# Shaping a nanobody against calpastatin

Our target is calpastatin from Pseudomonadota.

Target sequence: MGDLRRFVEAQAPVYATALAELKAGHKQSHWMWFVFPQLKALGRSSMAQFYGLHDLIEAHSYWSHPVLGPRLKECVLAVLEVPSKTAHEIFGSPDDLKFCSCLTLFEQVSPDECFGVALERFYGGRRDEKTMALSEDRPTR

Starting nanobody, numbered sequentially along the chain: QVQLQESGGGLVQAGGSLRLSCAVSGITFSIYVMYWYRQAPGKQRELVAIIATSGTTVYADSAKGRFTISRDNTKNTVYLQMDNLKPEDTAVYYCNAQTPYGSYWGQGTQVTVSS

Nothing here rests on measurement; every structure and outcome is a prediction.

## I50H

We begin in the binder's CDR2, putting histidine in place of I50, which rests against the target's L80. The calculation strongly disfavors this mutant. It yields no reliable binding arrangement, so we can only infer that a polar ring fits poorly beside that leucine.

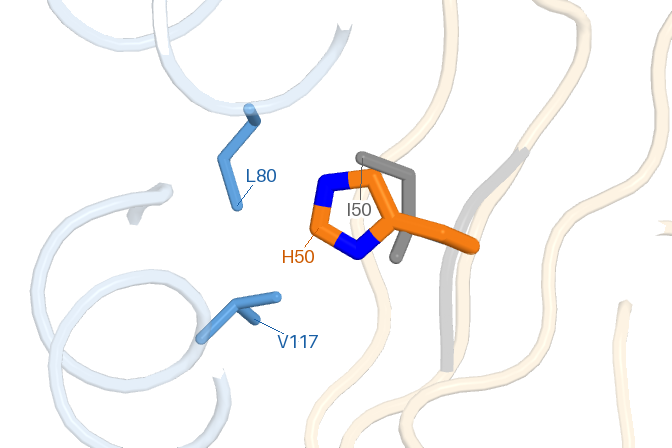
I50H is overlaid on the parent's pose near target L80 and V117, with the old side chain gray, the new one orange and target residues blue. Here and below, any dashes link polar atoms that lie close in one sampled model; a bond that most other predictions lack is treated as absent in the text.

## I50W

Now the same isoleucine, next to target L80, becomes tryptophan. We expect a far weaker binder. Again the complex cannot be placed with confidence. Since a hydrophobic ring fails as a polar one does, size and shape probably matter here.

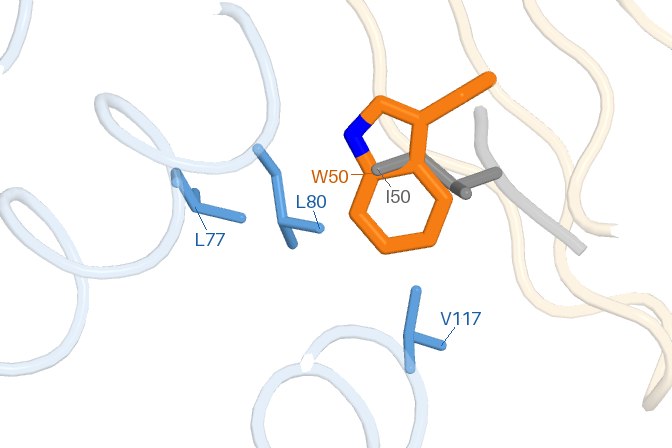
I50W appears with target L77, L80 and V117.

## A52L+T57A

Also in CDR2, A52 lies against target V117 and E120, while T57 just grazes target D112. Changing them to leucine and alanine is heavily disfavored by the calculation. No trustworthy complex emerges. Leucine may crowd the target helix, but we cannot separate the two changes.

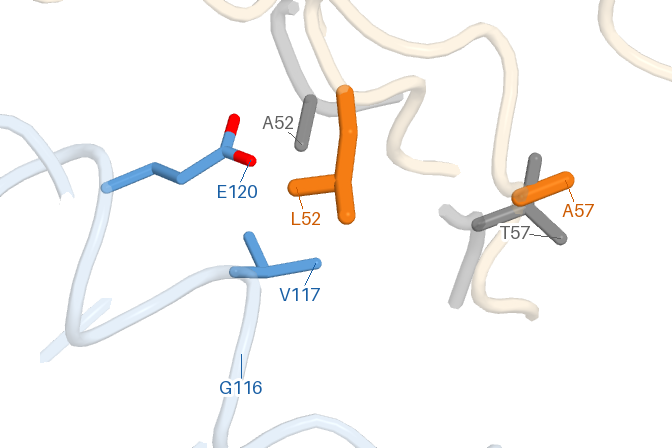
A52L+T57A is shown beside target G116, V117 and E120.

## T56I

The binder's T56, in CDR2, touches target V117, and here it becomes isoleucine. This mutant is expected to be a stronger binder, and it becomes the parent sequence.

I56 keeps the contact, plausibly offering valine a more hydrophobic partner. Other contacts shift too: binder Q98 gains a hydrogen bond to target R121, and binder K64 loses a like-charge encounter with target K73, although binder S54 gives up its side-chain bond to target E120.

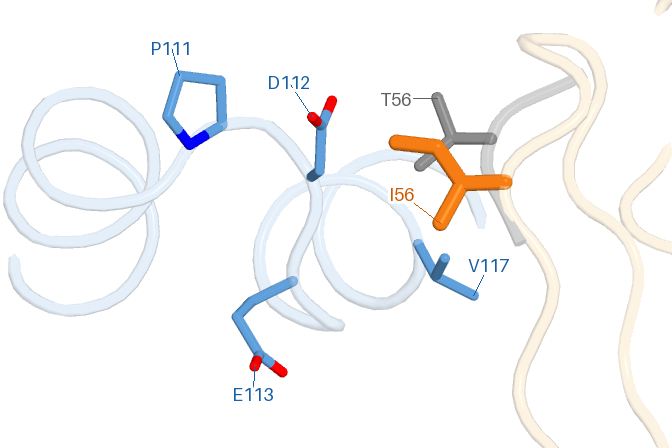
T56I is drawn with target P111, D112, E113 and V117.

## T53V

T53 in CDR2 sits against target E120 and hydrogen-bonds to it through both backbone and side chain. What about valine, which is similar in shape? The calculation disfavors it. V53 keeps only the backbone bond, suggesting that the threonine hydroxyl is a useful partner for the carboxylate. Binder Q98 also loses its bond to target R121.

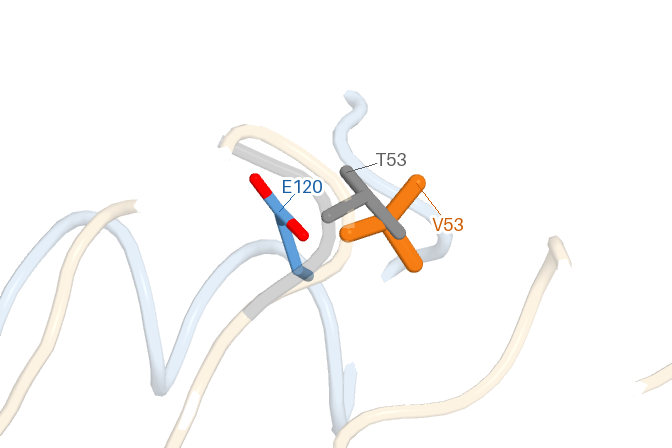
T53V is shown with target E120.

## A52P

Next, proline replaces the binder's A52, which in this parent contacts target V117. A much weaker binder is expected. P52 still reaches V117, but binder I56 no longer does, and binder Q98 loses its bond to the backbone of target S84. Proline's bulk or rigidity may disturb how CDR2 seats.

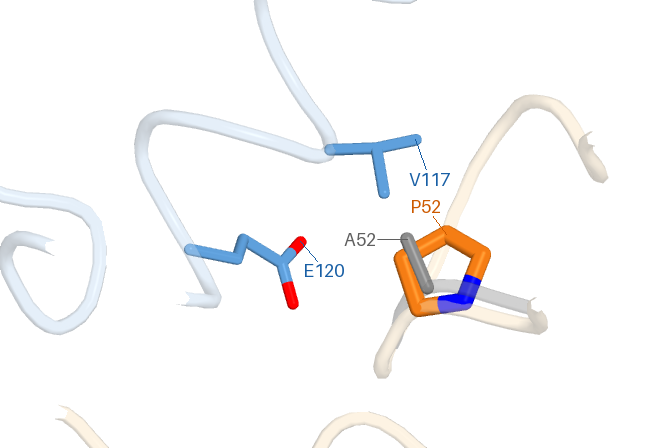
A52P appears beside target V117 and E120.

## A52M+T53S

This mutant puts methionine at binder A52, beside target V117, and serine at binder T53, the hydrogen-bond partner of target E120. The pair is strongly disfavored by the calculation, which cannot settle on a complex. Serine retains a hydroxyl, and every larger residue tried at position 52 accompanies a large loss, so methionine is the likelier cause, though it is not tested alone.

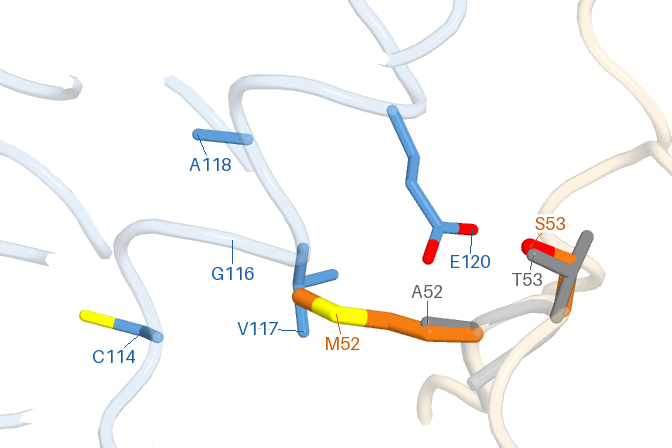
A52M+T53S is overlaid on the parent's pose with target C114, G116, V117, A118 and E120.

## V58I

V58 in CDR2 only brushes target L77, C114 and V117. Isoleucine lengthens it by one carbon. The calculation favors this change, and we carry it into the parent sequence.

I58 now makes firm contact with those same residues, although binder I50 loses touch with target L80. The extra carbon probably fills a gap over this hydrophobic patch.

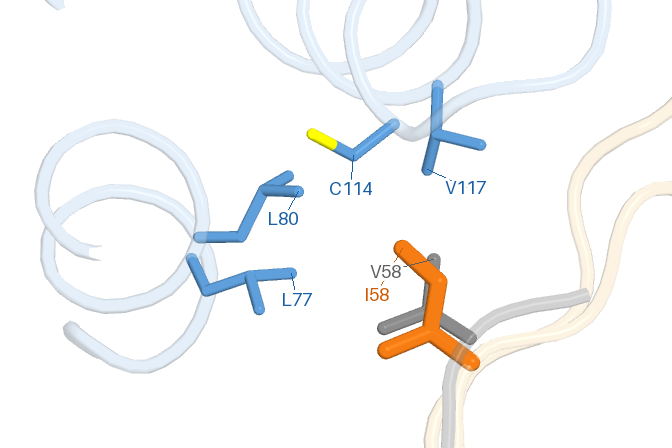
V58I is drawn with target L77, L80, C114 and V117.

## Y35L

Let's turn to CDR1. Y35 lies against target L80 and R121, hydrogen-bonding to the backbone of the first and the side chain of the second. With leucine here, the nanobody is expected to be a far weaker binder. L35 scarcely reaches R121, and binder Q98 loses its bonds to target S84 and R121. The site seems to need tyrosine's reach and hydroxyl.

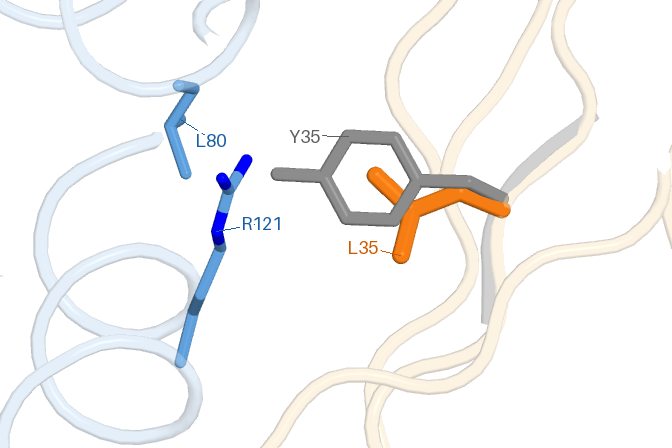
Y35L appears with target L80 and R121.

## V33Q

Nearby in CDR1, V33 contacts target E120 and R121, and we change it to glutamine. This is strongly disfavored by the calculation.

Q33 actually adds hydrogen bonds, to target E120 and the backbone of target V117. But the bonds from binder Y35 to target L80 and from binder S54 to target E120 disappear. The longer side chain apparently makes its own contacts at its neighbors' expense.

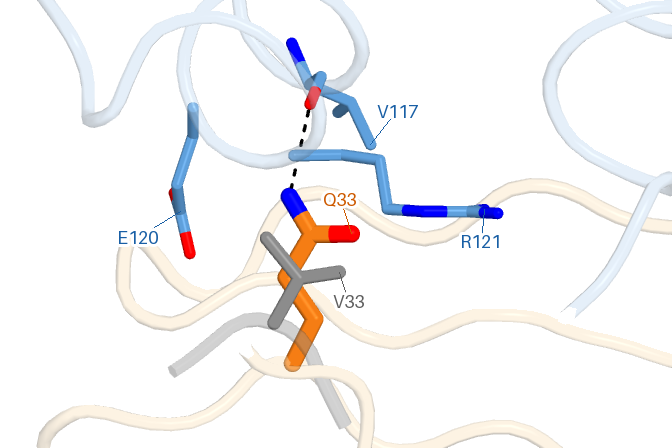
V33Q is shown with target V117, E120 and R121.

## T99R+G102D

In CDR3, T99 has only a glancing contact with target R121, and G102 has no consistent partner. They become arginine and aspartate. Together they are favored by the calculation, so both join the parent sequence.

R99 merely skims target R121 and G124, and D102 still has no steady contact. Elsewhere, binder Y101 meets target T86 and the backbone of binder L47 bonds to target E81, while binder Y35 loses its bond to R121. The changed residues' own contacts don't explain the gain; the pair may act through loop shape.

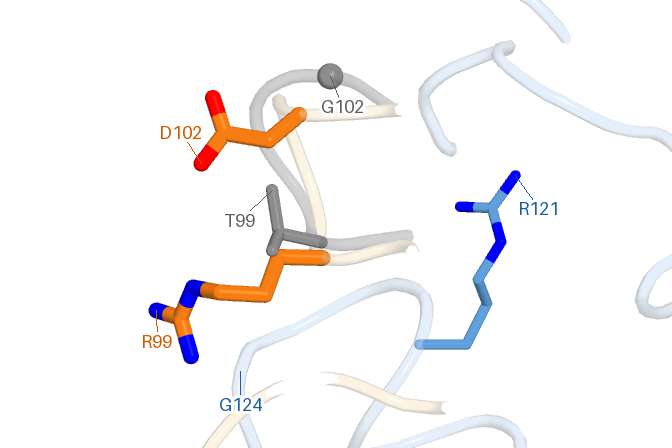
T99R+G102D is drawn with target R121 and G124.

## T53V+I56L

Back in CDR2, valine replaces T53, which bonds to target E120, and leucine replaces I56, which now touches target D112 and V117. Expected binding is essentially unchanged, and the parent sequence stays.

L56 keeps both contacts. V53 loses the hydroxyl bond but retains its backbone bond and contact with E120, and binder Y35 regains its bond to target R121. Since T53V alone was disfavored, leucine or the newer parent may compensate.

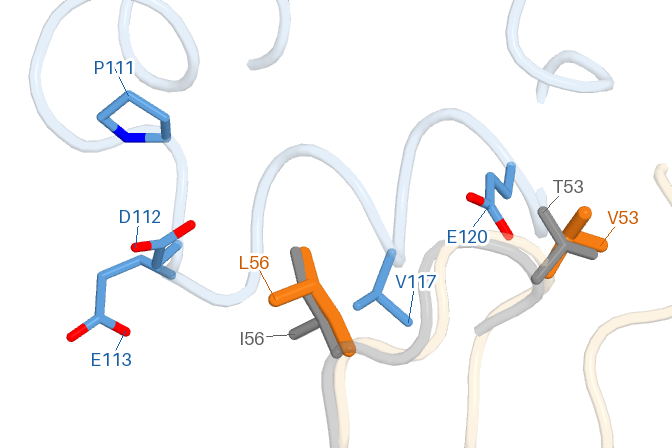
T53V+I56L appears with target P111, D112, E113, V117 and E120.

## V33M+P100D

Here methionine replaces CDR1's V33, against target E120 and R121, and aspartate replaces CDR3's P100, which nestles against target F122, Y123 and G124. The calculation disfavors this mutant by a wide margin.

M33 keeps its partners, but D100 leaves the aromatic residues and only grazes target R121, G124 and R126. Several hydrogen bonds vanish elsewhere. Losing proline's nonpolar ring, lengthening position 33, or both could be responsible.

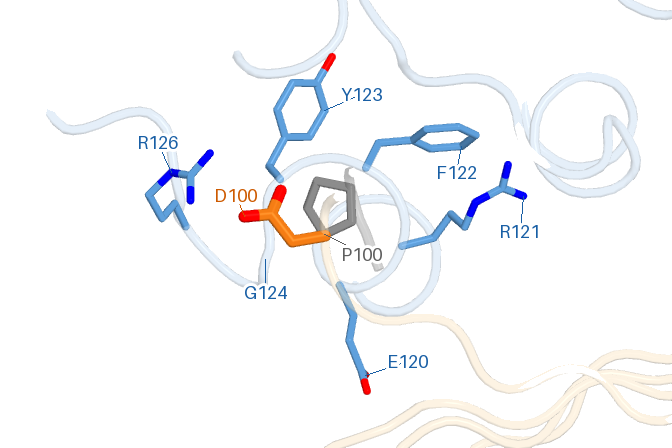
P100D is shown with target E120, R121, F122, Y123, G124 and R126.

## Y101S

Y101 in CDR3 leans on target T86, and we shorten it to serine. The calculation has no real preference, so we keep the parent sequence. S101 hardly reaches T86, and binder L47 loses its backbone bond to target E81, suggesting that neither contact contributes much.

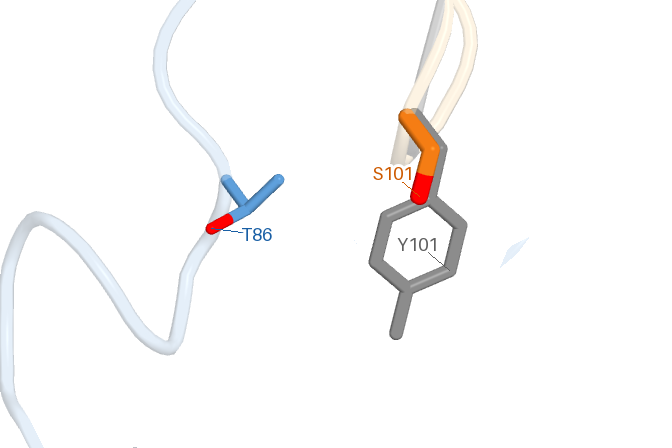
Y101S appears beside target T86.

## S103L

S103 in CDR3 touches target S84 and hydrogen-bonds to it. Swapping in leucine is expected to give a weaker binder. L103 still touches S84, but its hydrogen bond is gone, as are those from binder Q98 and W105 to the same residue. A small polar side chain probably lets this network form.

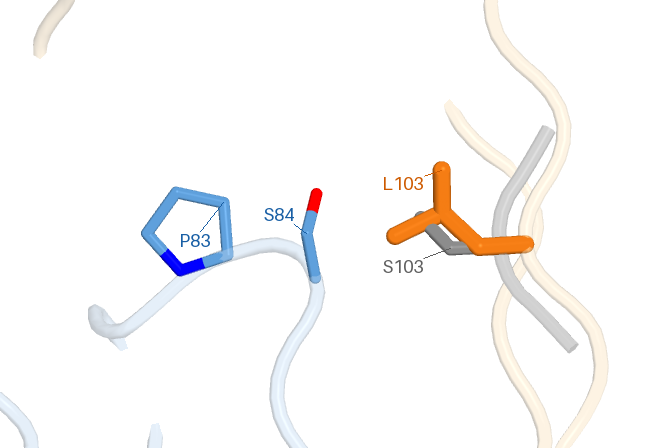
S103L is drawn with target P83 and S84.

## T56I+V58I+T99R+G102D

The best design carries these four changes and is expected to be a much stronger binder than the starting nanobody, with a confidently modelled interface.

Final sequence: QVQLQESGGGLVQAGGSLRLSCAVSGITFSIYVMYWYRQAPGKQRELVAIIATSGITIYADSAKGRFTISRDNTKNTVYLQMDNLKPEDTAVYYCNAQRPYDSYWGQGTQVTVSS

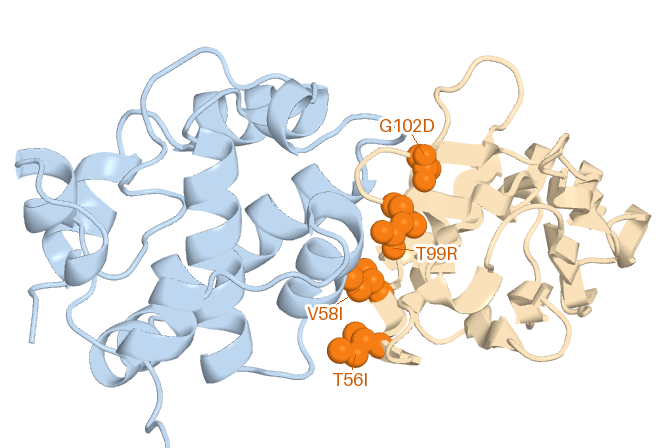
The whole final complex shows the target in pale blue and the binder in pale orange, with side chains that differ from the start as orange spheres.

So what does this target want? The predictions favor aliphatic side chains over its patch around V117: isoleucine at binder position 58, and isoleucine or perhaps leucine at 56. They also favor keeping a set of hydrogen bonds: binder Y35 to the backbone of target L80, binder T53 and S54 to target E120, and binder Q98, S103 and W105 to target S84.

In CDR3, they favor R99 and D102 as a pair, and probably P100 against target F122 and Y123, while position 101 tolerates serine. They argue against rings at binder position 50, leucine at 35 or 103, and enlarging V33 or A52, even when the larger residue brings hydrogen bonds of its own.